# Shaping a minibinder for a bacterial ATP-binding protein

The target is a bacterial ATP-binding protein, possibly a single domain of it. The site lies mostly on β-strands, where leucine and valine side chains sit among polar and charged residues, with adjoining loops completing the surface.

Target sequence: MTVSLADVLIHIDETLSAEDRSDVEGLLRDVEGVVSVHNPEDRPHLTLVGYRPDVTDAGTLLQGIRAKGVHAQMVGL

Starting binder, 70 residues: SNSNSELFVLILRIMIKLFRKLLKETGESKEEVARKVLEEMRELAEEYSKEGDFDVEDVYFAFELRVAKL

This is the structural model for those sequences.
Amino acid sequence: MTVSLADVLIHIDETLSAEDRSDVEGLLRDVEGVVSVHNPEDRPHLTLVGYRPDVTDAGTLLQGIRAKGVHAQMVGL
Amino acid sequence: SNSNSELFVLILRIMIKLFRKLLKETGESKEEVARKVLEEMRELAEEYSKEGDFDVEDVYFAFELRVAKL
Repeated sequence: MTVSLADVLIHIDETLSAEDRSDVEGLLRDVEGVVSVHNPEDRPHLTLVGYRPDVTDAGTLLQGIRAKGVHAQMVGL
Repeated sequence: SNSNSELFVLILRIMIKLFRKLLKETGESKEEVARKVLEEMRELAEEYSKEGDFDVEDVYFAFELRVAKL
């Protein structure tokens, strides 16, 4: 049986402080089904999230980020 | 006014749509078509980045990442 993996790129409008970015990334990593979270090439407005689509979805991830008060959109891959 | 992310998504969508169109029409490699799209769309992407207050280099990165997955 093959585990399904998906990813999503999220763009955040705000230039987050290192502390706020760490908080957002930690929030995402704590979501059940999330496998990886990283800032591709240290681009401060982008976050790449790898996740199991049988456990969670990009909408749930986006809602979590928005609950922190940041403005963000899914950039589909 | 539109948010940074909304204009970011829009310009990226336009570039991907052009990529798919040219790939189909020309039959060139993904790499050659991507280069042409980046050249063709540079001025518009820069205009969108000014209006949306985002980094146009992030658009180019996202475009190439998407192309690699197609």

The binder meets this site with its first and third helices. Each candidate mutates the best binder so far, called the reference, and is compared with it. Nothing here is measured: structures and effects on binding are all computed.

## Candidate 1

Does binding rise after Asn4→Gln/Phe8→Asp/Glu57→Arg? No, predicted binding falls sharply.

In the reference, binder Asn4 rests against target Asp13, binder Phe8 against target His11 and Val75, and binder Glu57 grazes target Arg43. The candidate cannot be placed reliably. Swapping an interface ring for a carboxylate is plausibly costly, but the three effects cannot be separated.

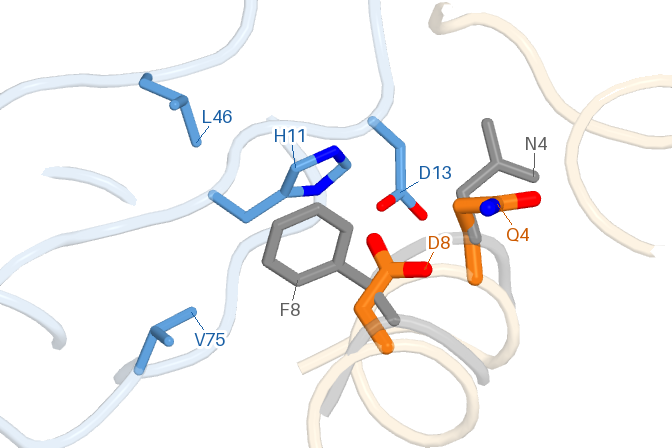
Phe8→Asp/Asn4→Gln laid onto the reference pose, with old side chains gray, new ones orange, and target His11, Asp13, Leu46 and Val75 blue. Only one of the repeated predictions is pictured each time, with dashes for its possible hydrogen bonds; some don't hold up in repeat predictions, and the text doesn't count them.

## Candidate 2

Is Asn4→Ala/Phe8→Gln a gain-of-affinity change? No, it greatly reduces predicted affinity.

Again no dependable binding mode emerges. Glutamine is neutral, so charge at binder position 8 cannot explain both results. Losing the ring against target His11 and Val75 could, although binder Asn4 also changes both times.

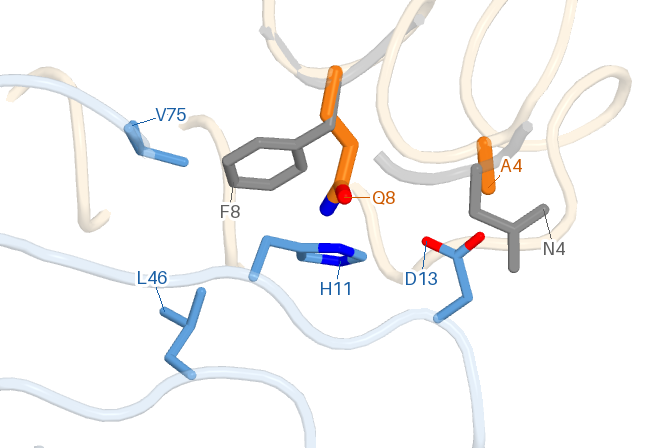
Phe8→Gln/Asn4→Ala laid onto the reference pose beside target His11, Asp13, Leu46 and Val75.

## Candidate 3

Does Leu65→Val weaken the interaction? Yes, the modelled interaction weakens severely.

Binder Leu65, in the third helix, only brushes target Leu77, yet valine leaves the binder's placement uncertain. So light a contact hardly explains the loss. Valine is shorter, β-branched and less suited to helices, so it may disturb the binder's own packing.

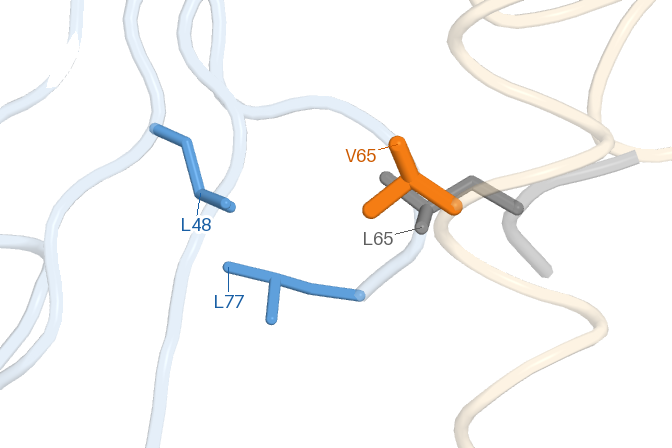
Leu65→Val with target Leu48 and Leu77.

## Candidate 4

Would you say Leu7→Tyr/Asp53→Gly/Phe61→Trp pushes affinity up or down? Neither direction, it seems: the prediction is about level, and the reference stays.

Binder positions 7 and 53 make no lasting target contact before or after. In the third helix, Trp61 keeps phenylalanine's contacts with target Pro40, Arg43 and Leu46 but drops Glu41. Binder Leu12 and Leu65 reach target Val75 and Leu48 respectively, and the backbone of binder Glu57 hydrogen-bonds to target Arg43. Binder Phe8 leaves target Val75, however, so gains and losses may cancel.

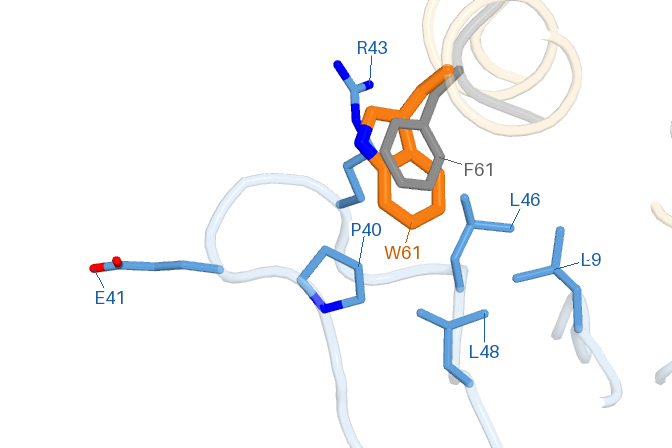
Phe61→Trp among target Leu9, Pro40, Glu41, Arg43, Leu46 and Leu48.

## Candidate 5

What is your verdict on Phe61→Leu: tighter, looser or the same? Much looser, by prediction.

Binder Phe61 lies against target Pro40, Glu41, Arg43 and Leu46, and with leucine no convincing complex forms. This lone mutation suggests that hydrophobicity is not enough, and that the patch needs the broad face of an aromatic ring.

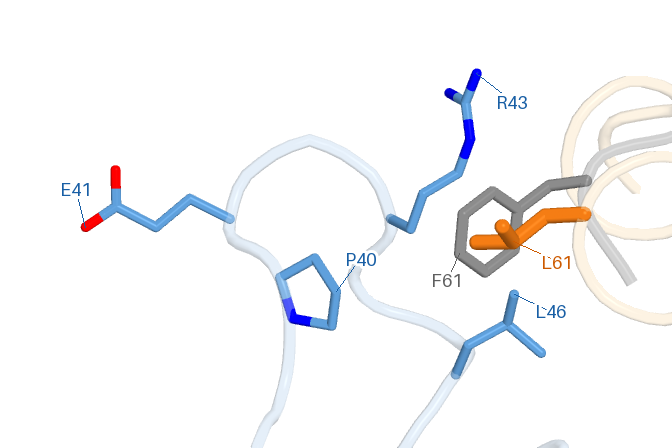
Phe61→Leu with target Pro40, Glu41, Arg43 and Leu46.

## Candidate 6

Does binding rise after Asn4→Ser? Yes, predicted binding rises, and this becomes the reference.

Serine touches target Asp13 as asparagine does. The additions lie further along the first helix, where binder Ser5, Glu6 and Leu12 meet target Ala72, Gln73 and Val75 respectively. The smaller side chain may let the helix settle better against that strand.

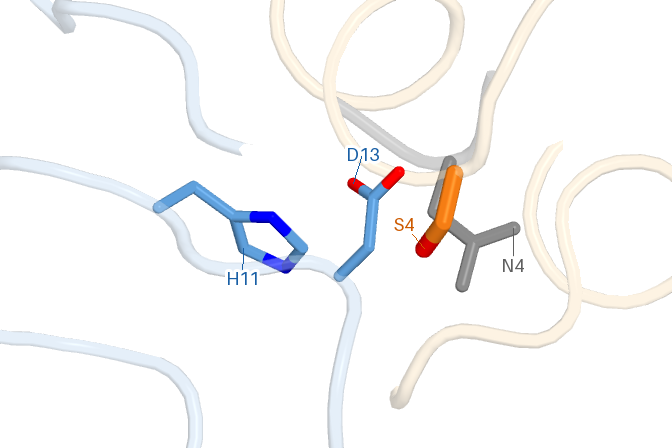
Asn4→Ser beside target His11 and Asp13.

## Candidate 7

Is Asn2→Leu/Phe61→Trp/Ala62→Gly a gain-of-affinity combination? Yes, computed affinity improves greatly, and all three mutations carry forward.

Binder position 2, in a loop, has no stable target contact either way. Binder Trp61 covers target Pro40, Arg43 and Leu46, giving up Glu41. Binder Gly62 skims target Leu9, as alanine does, and now Leu77 too. In the first helix, Phe8 gains target Leu9 and binder Val9 gains target Met74 and Val75, while binder Ser5 loses its hydrogen bonds to target His11.

Trp61 brings no net gain in candidate 4, so context seems to matter. Removing the neighboring methyl group may let the helices seat differently, but no candidate isolates that effect.

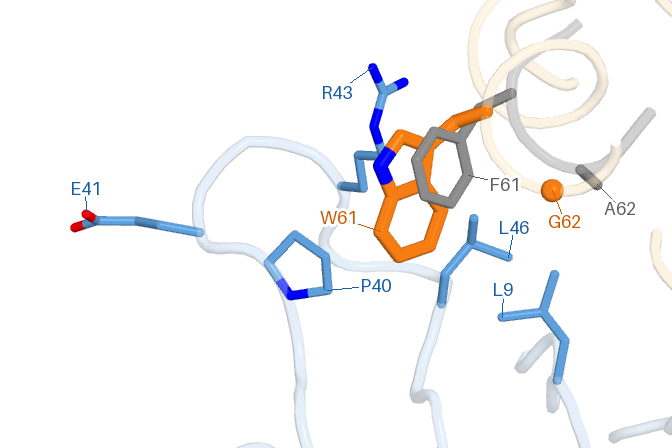
Phe61→Trp/Ala62→Gly with target Leu9, Pro40, Glu41, Arg43 and Leu46.

## Candidate 8

Does Phe8→Gln/Gly62→Phe weaken the interaction? Yes, it is predicted to weaken drastically.

Binder Phe8 sits against target Leu9, His11 and Leu46 in the reference, with binder Gly62 near target Leu9 and Leu77. The candidate finds no trustworthy position. It may open a hole in one place and crowd another, and either could be enough.

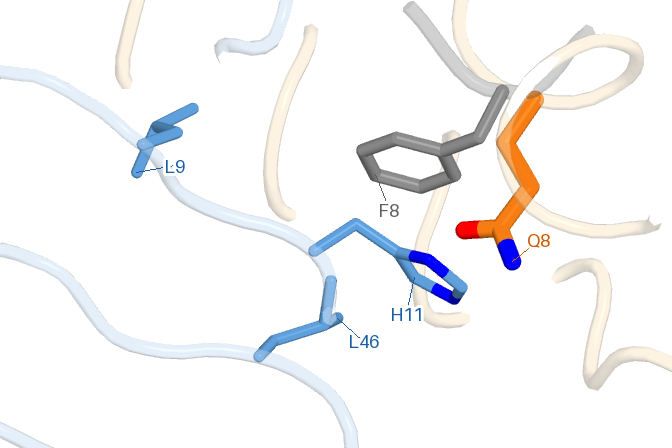
Phe8→Gln with target Leu9, His11 and Leu46.

## Candidate 9

Which way do you think Lys69→Asn pushes affinity? Down, in the prediction.

Binder Lys69, late in the third helix, forms a salt bridge with target Asp7 and leans on target Leu77. Short, neutral asparagine scarcely reaches either, suggesting that lysine's length and charge are useful here.

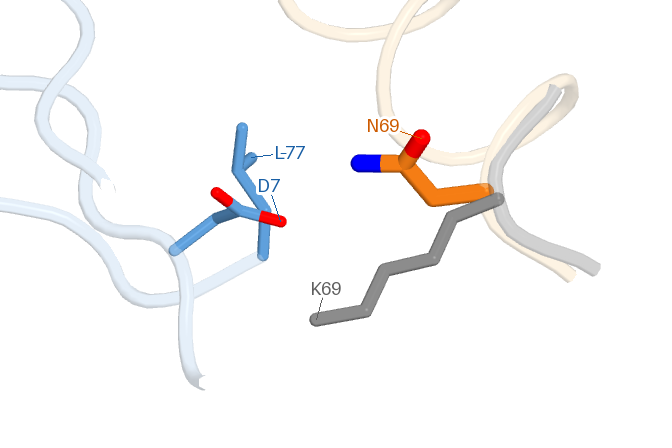
Lys69→Asn beside target Asp7 and Leu77.

## Candidate 10

Is binding tighter, looser or the same with Glu57→Ser/Leu70→Gln? Tighter, as modelled, and the pair enters the reference.

Binder Ser57 keeps glutamate's backbone hydrogen bond to target Arg43 and adds one through its hydroxyl. Binder Arg13 also gains contact with target Val75. Binder position 70 has no persistent target contact in either form, so serine is the likelier contributor, though it is not tested alone.

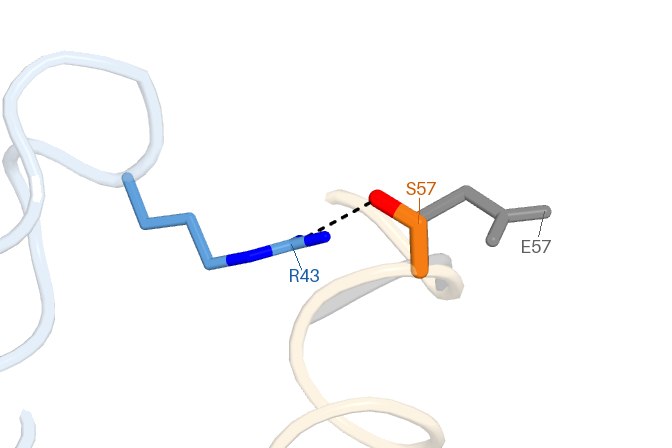
Glu57→Ser with target Arg43.

## Candidate 11

Does binding rise after Ile16→Leu? No, predicted binding stays flat, and isoleucine remains.

Both side chains reach only lightly from the first helix to target Val75, Gly76 and Leu77. Binder Arg20 gains a hydrogen bond to the backbone of target Leu77, while binder Lys69 slips off that residue. This fringe position appears to accept either isomer.

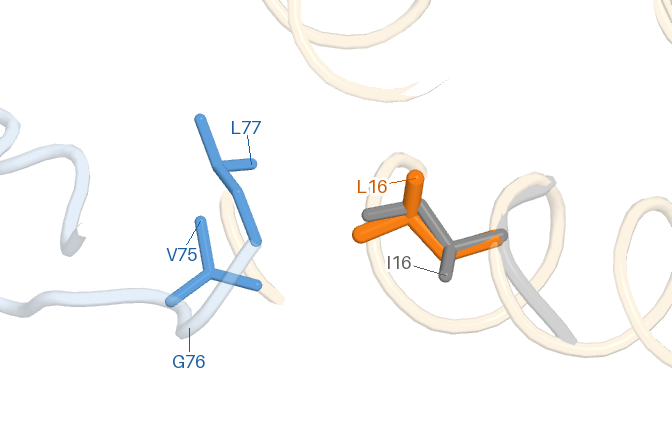
Ile16→Leu near target Val75, Gly76 and Leu77.

## Candidate 12

Is Ser57→Gln/Asp58→Leu a gain-of-affinity pair? No, expected affinity drops steeply.

Both original residues hold target Arg43: binder Ser57 by hydrogen bonds, and binder Asp58 by a salt bridge while also touching target Leu46. The candidate has no reliable docking. Leucine cannot pair with the charge and glutamine may overreach, so disrupting this polar cluster is a reasonable explanation.

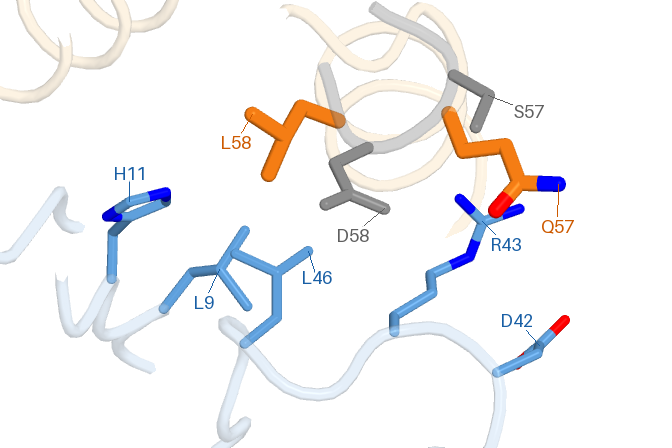
Asp58→Leu/Ser57→Gln laid onto the reference pose with target Leu9, His11, Asp42, Arg43 and Leu46.

## Candidate 13

Does Trp61→Gln/Gly62→Phe/Leu65→Gln weaken the interaction? Yes, the computed interaction is far weaker.

In the reference, binder Trp61 spans target His38, Pro40, Arg43 and Leu46, and binder Leu65 meets target Leu48 and Leu77. With both made polar and a ring added at position 62, no credible arrangement appears. Lost hydrophobic packing and new crowding could each contribute.

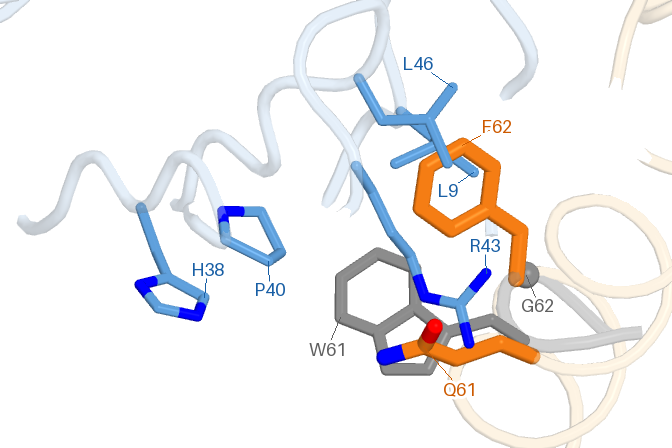
Trp61→Gln/Gly62→Phe laid onto the reference pose with target Leu9, His38, Pro40, Arg43 and Leu46.

## Candidate 14

In your opinion, does Ser4→Asn move affinity up or down? Down, the prediction says, in agreement with candidate 6.

Binder Ser4 grazes target His11 and Asp13, whereas asparagine grazes only Asp13. Binder Ser5 recovers its hydrogen bonds to target His11, but binder Lys69 loses its packing against target Leu77. Restored hydrogen bonds need not mean a better overall fit.

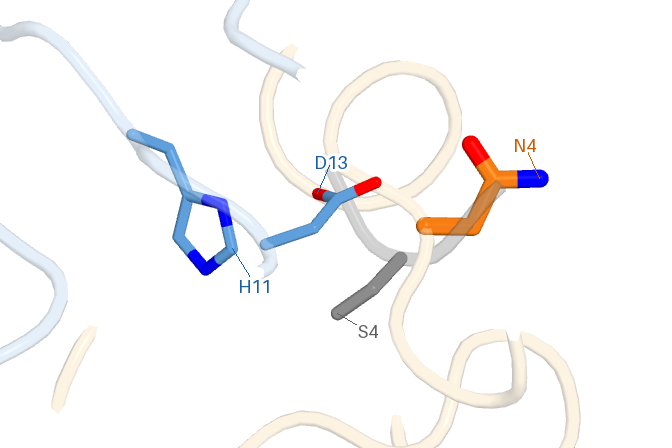
Ser4→Asn beside target His11 and Asp13.

## Candidate 15

How would you judge Trp61→Ala/Arg66→Leu: tighter, looser or the same? Far looser, as computed.

Binder Ala61 retains only target Arg43 from tryptophan's broad footprint. Binder Leu66 still touches target Leu77 and adds target Leu9 and Val75, but forfeits arginine's hydrogen bond to the Leu77 backbone. Binder Phe8 also leaves target Leu9, and binder Ser57 loses its backbone bond to target Arg43. New hydrogen bonds from binder Ser5 and Arg20 do not compensate. The missing ring is the leading suspect, given candidate 5.

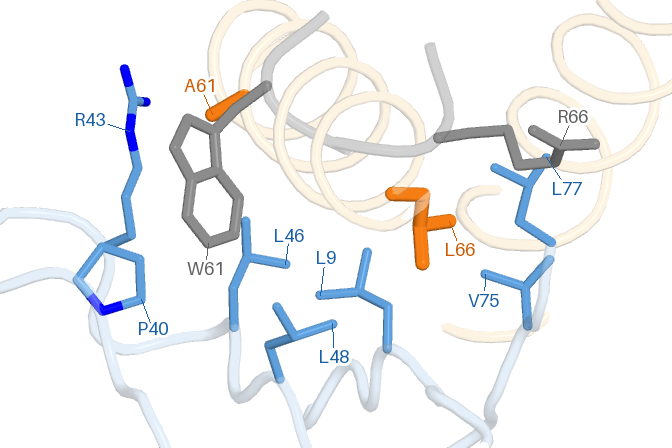
Trp61→Ala/Arg66→Leu with target Leu9, Pro40, Arg43, Leu46, Leu48, Val75 and Leu77.

## Candidate 16

Does binding rise after Ser5→Trp/Phe8→His/Trp61→Ser? No, predicted binding falls a long way.

Binder Ser5 nestles among target His11, Ala72 and Gln73 and hydrogen-bonds to target Asp13, in a space that may be too small for tryptophan. Binder positions 8 and 61, which share target Leu46, both become more polar. No clear binding mode remains, and the blame cannot be divided.

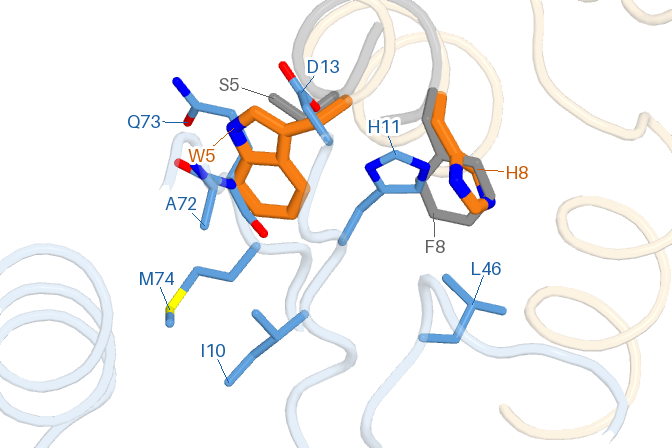
Ser5→Trp/Phe8→His laid onto the reference pose with target residues including His11, Asp13, Leu46, Ala72 and Gln73.

## What this target wants

The best design is candidate 10, which carries Asn2→Leu/Asn4→Ser/Glu57→Ser/Phe61→Trp/Ala62→Gly/Leu70→Gln. It is predicted to bind far better than the start, with a confidently modelled interface.

Final sequence: SLSSSELFVLILRIMIKLFRKLLKETGESKEEVARKVLEEMRELAEEYSKEGDFDVSDVYWGFELRVAKQ

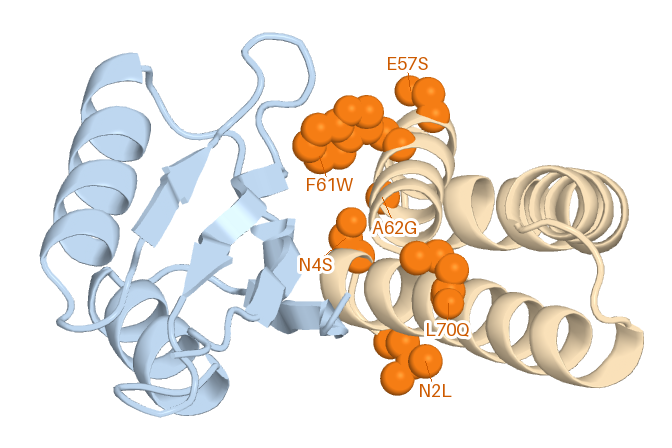
The final complex, with the target pale blue, the binder pale orange, and side chains that differ from the start as orange spheres.

The predictions favor a hydrophobic center built on two binder rings: Phe8 against target Leu9, His11 and Leu46, and Trp61 across target His38, Pro40, Arg43 and Leu46. Binder Leu65 extends it to target Leu48 and Leu77, and binder Val9 and Leu12 to target Val75.

Around that center, they favor matched polar partners: binder Ser5 for target Asp13, binder Ser57 and Asp58 for target Arg43, and binder Lys69 for target Asp7. Binder Arg13 and Arg66 hydrogen-bond to the target backbone. Serine is preferred to asparagine at binder position 4, and a small residue appears to suit position 62.

On the binder, the predictions argue directly against leucine at 61, valine at 65 and asparagine at 69. From combined mutations, and so less firmly, they also discourage polar residues at 8, small or polar ones at 61, bulk at 5 or 62, and loss of the acid at 58.